# Designing a minibinder against translation initiation factor IF-1

Target, bacterial translation initiation factor IF-1: MSKEELIEMRGKVDEVLPDSRYRVTLENGHQLVAYTGGKMRRHNIRVIAGDAVSLELSPYDLTKGRITFRHIAGRPPISPRR

Starting minibinder, 81 residues: GSPAEDARALEAMYRFLKRFLRRQGVLEREFSDEDVKELMREVKNDPRVFRRIRNAFEEDPEFFGDVMLRLLRKMKARKAQ

In silico complex, binder last:
């Protein structure tokens, strides 16, 4: 199994925890503690309870997830600009 | 666990996974039996992954199924390159 085999899932934030951690329920009902990646923190992307998020999990540690994206309901896709 | 216990756990996970994939409508459409067997071999051959996957199966079989489906898709994408 490659260490680069990251698993992408979606979930909803249940609760904001200290130190940029979040309790998340995945779409399959599974709960885990997630944390924001450095890119999201660097761009000041706030995550609050109720937010829909995308996560990455490693098969080497399925107890934690890294939040990679916050989904904004009803907002159309916008091409990235520099 | 012992080798016999590990073999039984792997068989149980394999059987559950095939049922799960059938329920999702993807077995024999997106994935063959050989794809499933190949993934199970990758899990078997990596003790750290095996332990994590086994724990997931025992605690939340539906989560295990979703994890394995996504790993199958990644494995298949690698082979298509």

The target site combines strand residues I7, E8, M9, L26, H30 and L57 with loop residues M1, E5, L6, N28 and P59 through L62. The binder meets it with helices 3 and 4 and nearby loops. All structures and binding outcomes here are computational estimates, and none has been measured. Each step makes replacements in the baseline, the best design so far.

1. What follows from changing E to K at position 62 and R to M at position 70? The pair is predicted to be deleterious. Both lie in binder helix 4, where position 62 has no steady target contact before or after. Binder R70 rests on target I7 and M9 and hydrogen bonds to the backbone of E8. Methionine touches I7 and E8 but gives up M9 and the bond, the likelier cause of the setback. The starting design remains the baseline.

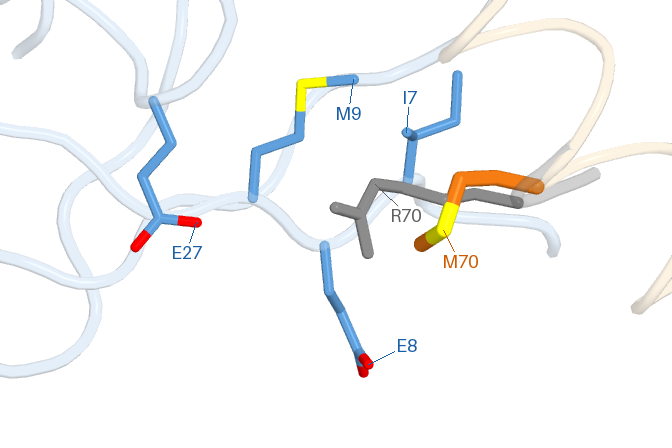
R to M at position 70 near target I7, E8 and M9, with the old side chain gray, the new one orange and target residues blue. These views use one predicted model apiece and draw its polar contacts as dashes; the description keeps to bonds found in a majority of the models.

2. Does D to E at position 46 make a difference? It is predicted to be neutral. In a binder loop, D46 lies against target M1 and Y60 and hydrogen bonds to Y60. The longer glutamate loses the packing on Y60 but keeps the bond and the M1 contact, suggesting that either acid can serve. The baseline keeps aspartate.

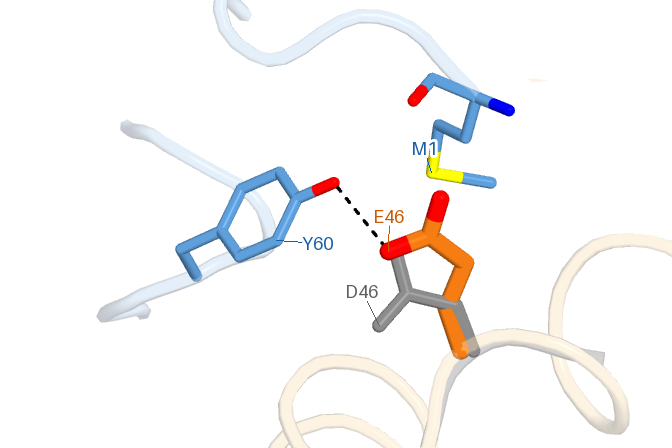
D to E at position 46, beside target M1 and Y60.

3. What about V to I at position 36? This replacement is predicted to be neutral and is not kept. Neither side chain at this helix 2 position makes steady contact with the target, so the extra carbon apparently adds nothing to the interface.

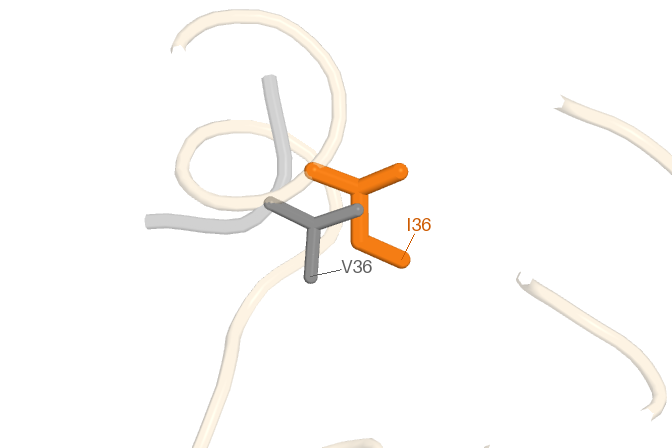
V to I at position 36, with no target residue near enough to show.

4. How does the design fare with D to Y at position 60 and D to L at position 66? Together they are predicted to be strongly deleterious. Binder D60, in a loop, hydrogen bonds to target H30, while binder D66, in helix 4, touches and hydrogen bonds to target N28. The variant has no reliable modelled placement on the target. Leucine's side chain cannot make the N28 bond, which may contribute, but this step cannot separate the replacements. Both are dropped.

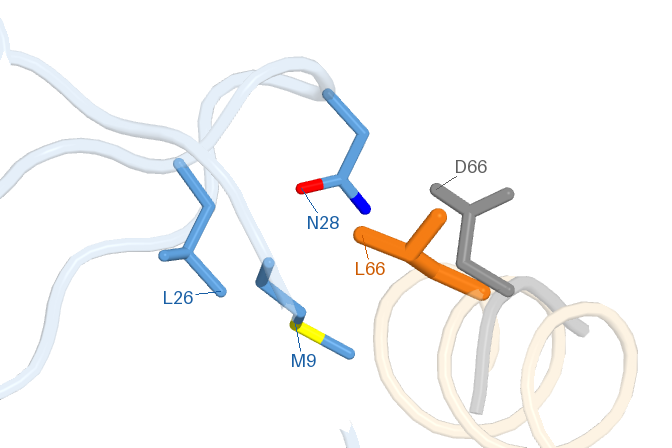
D to L at position 66, near target M9, L26 and N28.

5. What is the effect of A to M at position 56? It is predicted to be strongly deleterious. Binder A56, in helix 3, only grazes target L62, and with methionine the complex can no longer be modelled with confidence. A plausible reading is that there is room here for a methyl group but not a long side chain. Alanine stays.

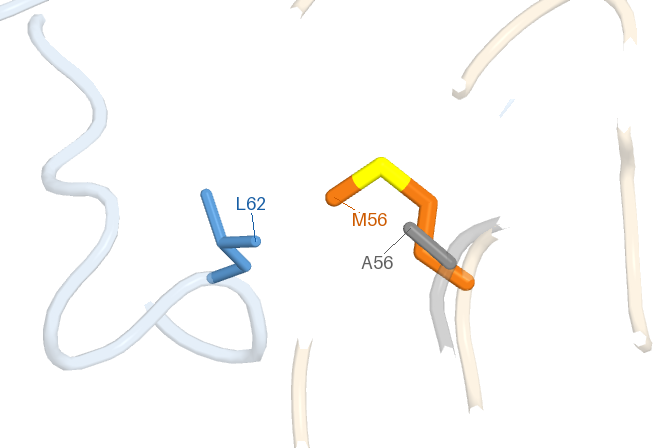
A to M at position 56, next to target L62.

6. What happens with E to R at position 42 and L to Y at position 71? The combination is predicted to be strongly deleterious. Binder E42, in helix 2, just brushes target M1, whereas binder L71, in helix 4, sits against the hydrophobic target residues M1 and I7. No dependable arrangement emerges for the variant. A bulky, partly polar tyrosine may fit that surface poorly, though the charge reversal could also be responsible. The baseline stands.

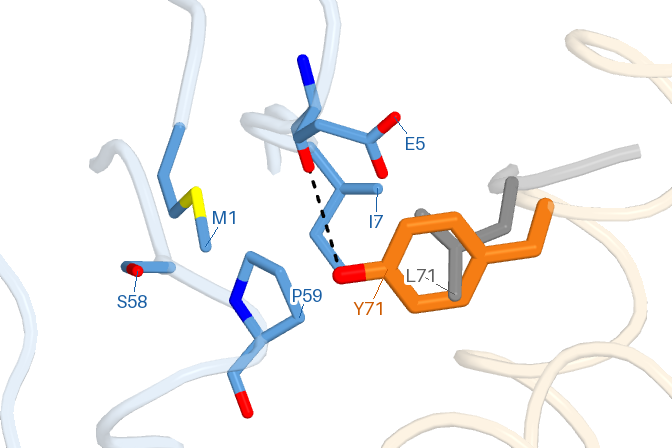
L to Y at position 71, among target M1, E5, I7 and P59.

7. What comes of F to T at position 63 with R to V at position 70? These helix 4 replacements are predicted to be strongly deleterious. Binder F63 nestles among target M9, L26, H30, L57 and L62, a largely hydrophobic patch, and binder R70 spans target I7 to M9. The variant's placement is uncertain. Threonine is probably too small and polar to stand in for the ring, and valine cannot supply arginine's hydrogen bond, so either could account for the loss. Neither is kept.

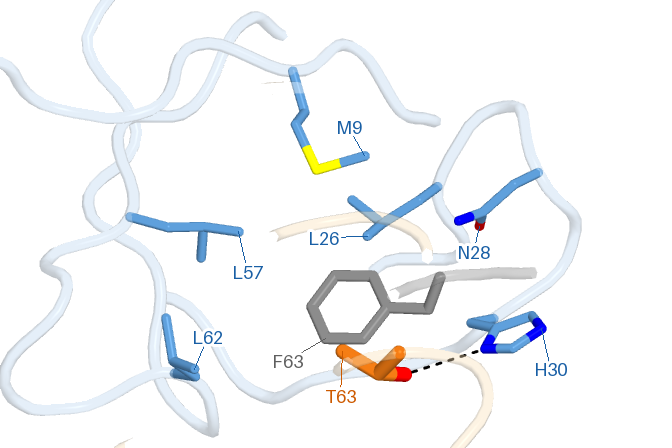
F to T at position 63, surrounded by target M9, L26, H30, L57 and L62.

8. What does D to Y at position 60 do alone? It is predicted to be deleterious, and the baseline is unchanged. The new tyrosine leans on target H30 without aspartate's hydrogen bond. Nearby, target N28 packs against binder F63 instead of binder D66, hinting that the large ring disturbs its neighbours. The setback is smaller than in step 4, so the leucine at position 66 probably added to the harm there.

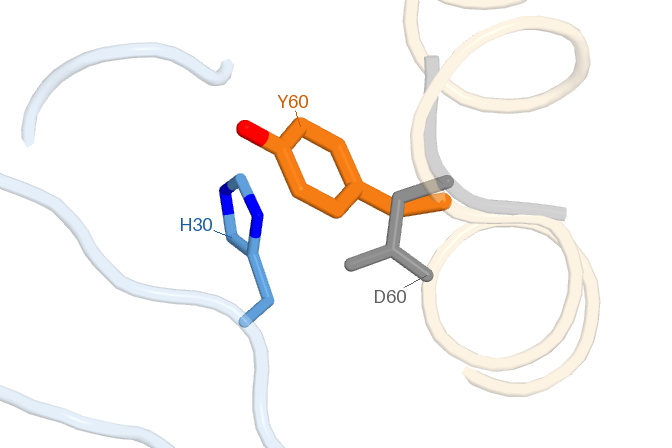
D to Y at position 60, beside target H30.

9. How does K to L at position 74 turn out? The replacement is predicted to be beneficial. Binder K74, in helix 4, touches target L6 and hydrogen bonds to its backbone. Leucine lies against target E5 instead, and binder D46 loses its contact with target M1. These contacts do not readily explain the gain, although leucine's strong preference for helices may help. This design becomes the baseline.

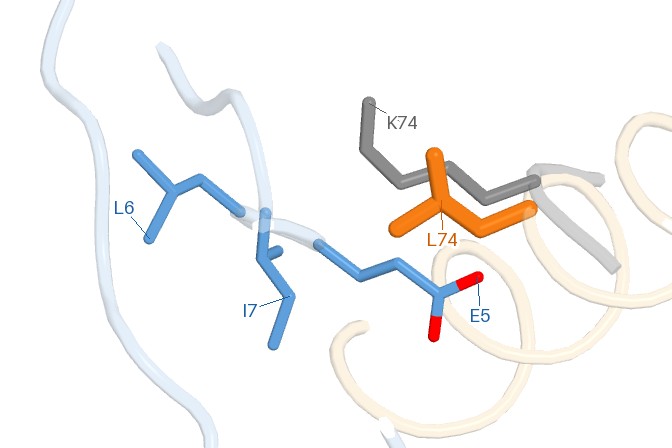
K to L at position 74, near target E5, L6 and I7.

10. What results from R to I at position 70? It is predicted to be strongly deleterious, leaving no trustworthy model of the complex. Arginine offers a long hydrocarbon stem to target I7 and M9 and a polar tip to the backbone of target E8. Short, branched isoleucine has neither the reach nor the tip. Flexible methionine mimics the stem, which may explain the milder loss in step 1. Arginine is retained.

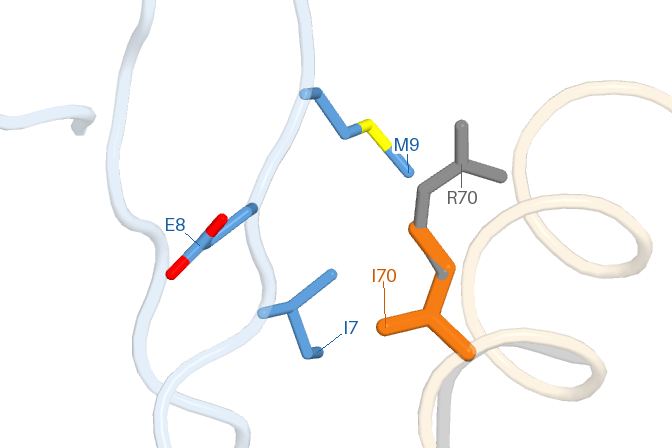
R to I at position 70, laid onto the earlier design's pose near target I7, E8 and M9.

11. What if E to N at position 42 accompanies D to P at position 46? The pair is predicted to be strongly deleterious and is discarded. Binder E42 hardly reaches target M1, but binder D46 both touches and hydrogen bonds to target Y60. The variant cannot be placed reliably. Proline cannot make that bond and may distort the loop before helix 3, though a contribution from position 42 cannot be excluded.

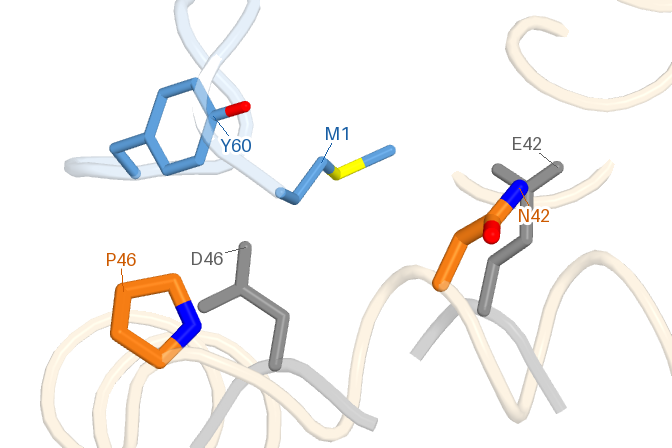
D to P at position 46 and E to N at position 42, with target M1 and Y60.

12. How do E to K at position 42 and V to I at position 49 compare with the baseline? They are predicted to be strongly deleterious and are not adopted. Lysine makes fuller contact with target M1. In helix 3, binder V49 fits against target M1, P59 and Y60, whereas isoleucine loses P59, and binder D46 stops packing against Y60. The larger side chain may crowd this corner. However, steps 6 and 11 also remove binder E42, so that acid may matter more than its faint contact suggests.

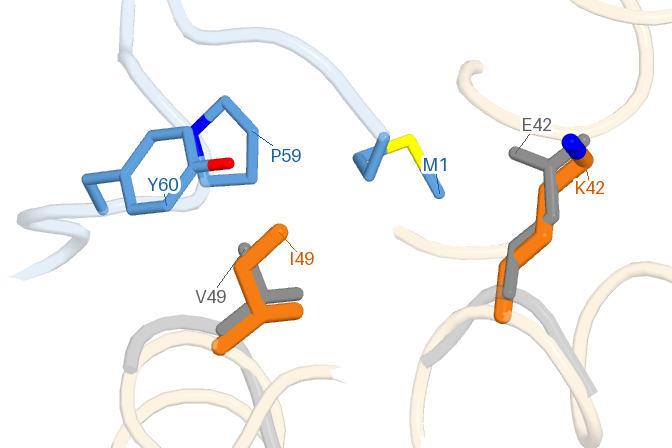
V to I at position 49 and E to K at position 42, with target M1, P59 and Y60.

13. What follows from R to V at position 48 and D to S at position 60? This pair is predicted to be beneficial. Binder R48, in helix 3, touches target Y60 but holds its positive charge near target K3. Valine keeps the Y60 contact without that repulsion. Serine still touches target H30 but loses the hydrogen bond, and binder R52 loses contact with target D61. Charge relief is a reasonable explanation, although neither replacement is tested alone. Both enter the baseline.

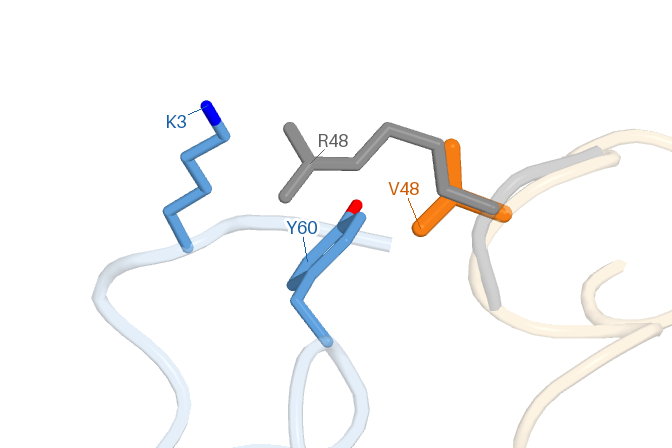
R to V at position 48, near target K3 and Y60.

14. What is the effect of R to N at position 52? It is predicted to be beneficial. In helix 3, binder R52 rests on target Y60 and hydrogen bonds to its backbone. Asparagine bonds to the backbones of both target Y60 and L62 and shifts its packing to L62, while binder V67 gains contact with target I7. A compact amide, able to donate and accept hydrogen bonds, seems well matched to this loop's backbone. Asparagine is carried forward.

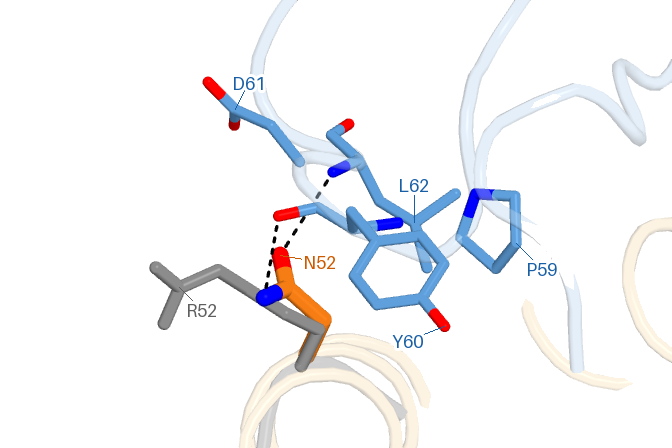
R to N at position 52, beside target P59, Y60, D61 and L62.

15. Does V to L at position 43 matter? The change is predicted to be neutral. Binder V43, in helix 2, skims target M1, and leucine makes no steady contact. Binder N52 trades its backbone bond to target L62 for one to target P59, apparently an even exchange. The baseline keeps valine.

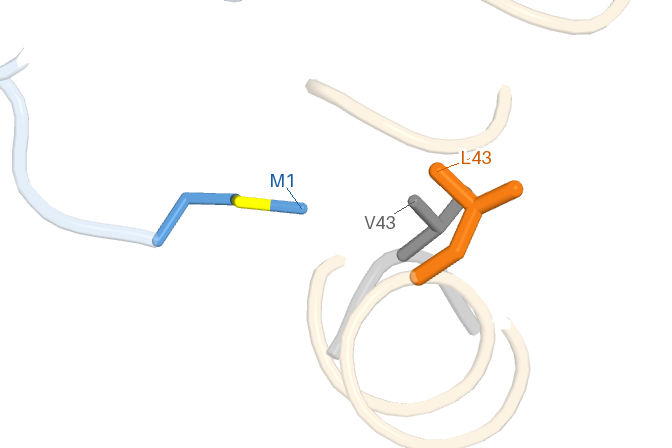
V to L at position 43, near target M1.

16. What happens with L to I at position 39 and N to K at position 52? The two are predicted to be deleterious and are set aside. At binder position 39, in helix 2, either residue scarcely meets target M1. Lysine at position 52 lies against target Y60 but forfeits both backbone bonds and the contact with target L62, making it the likelier cause.

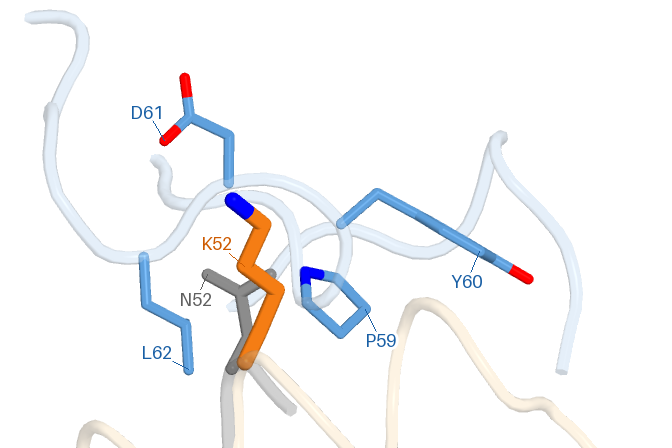
N to K at position 52, beside target P59, Y60, D61 and L62.

17. How does the design fare with N to G at position 52 and L to N at position 71? The combination is predicted to be strongly deleterious, with no convincing placement on the target. Glycine removes the amide that bonds to target Y60 and L62. Asparagine puts a polar group where binder L71 meets hydrophobic target M1, I7 and P59. Both losses may contribute, and the baseline stands.

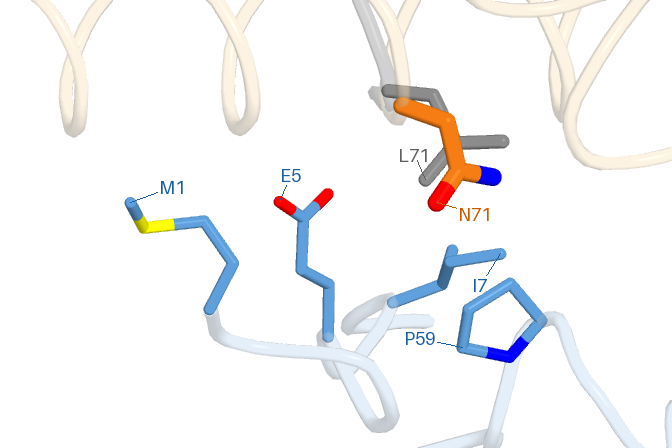
L to N at position 71, among target M1, E5, I7 and P59.

The best design is the baseline from step 14, predicted to be far better than the start. It carries R to V at position 48, R to N at position 52, D to S at position 60 and K to L at position 74, and its interface is modelled with confidence.

Final sequence: GSPAEDARALEAMYRFLKRFLRRQGVLEREFSDEDVKELMREVKNDPVVFRNIRNAFEESPEFFGDVMLRLLRLMKARKAQ

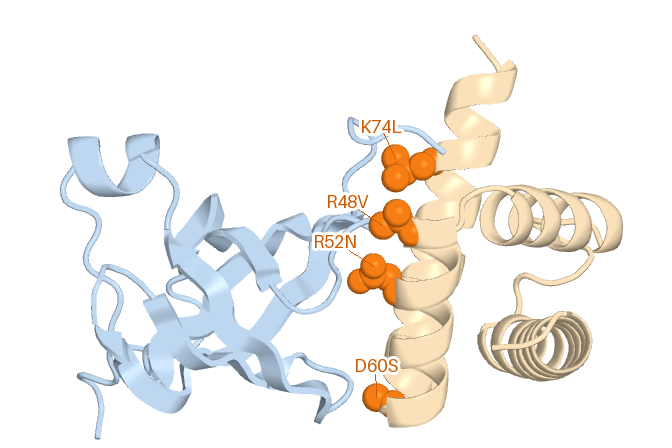
The final complex, with the target pale blue, the binder pale orange and side chains that differ from the start as orange spheres.

Against IF-1, the predictions favor a hydrophobic face on binder helix 4: aromatic F63 in the patch around target M9, L26 and L57, with aliphatic V67 and L71 over target I7 and its neighbours. Polar partners line that face. Binder D66 bonds to target N28, long R70 reaches the backbone of target E8, and R78, which no step tests, forms a salt bridge with target E5. Leucine is preferred to lysine at position 74.

Around target Y60, the predictions favor an acid at binder position 46, valines at 48 and 49, and asparagine at 52 to engage the backbone. Small residues appear to suit binder positions 56 and 60. The clearest things to avoid are bulk at those two positions and a short, branched side chain at 70. Evidence from paired replacements also cautions against positive charge near target K3, proline at binder position 46, loss of binder E42, and polar residues in place of binder F63 or L71.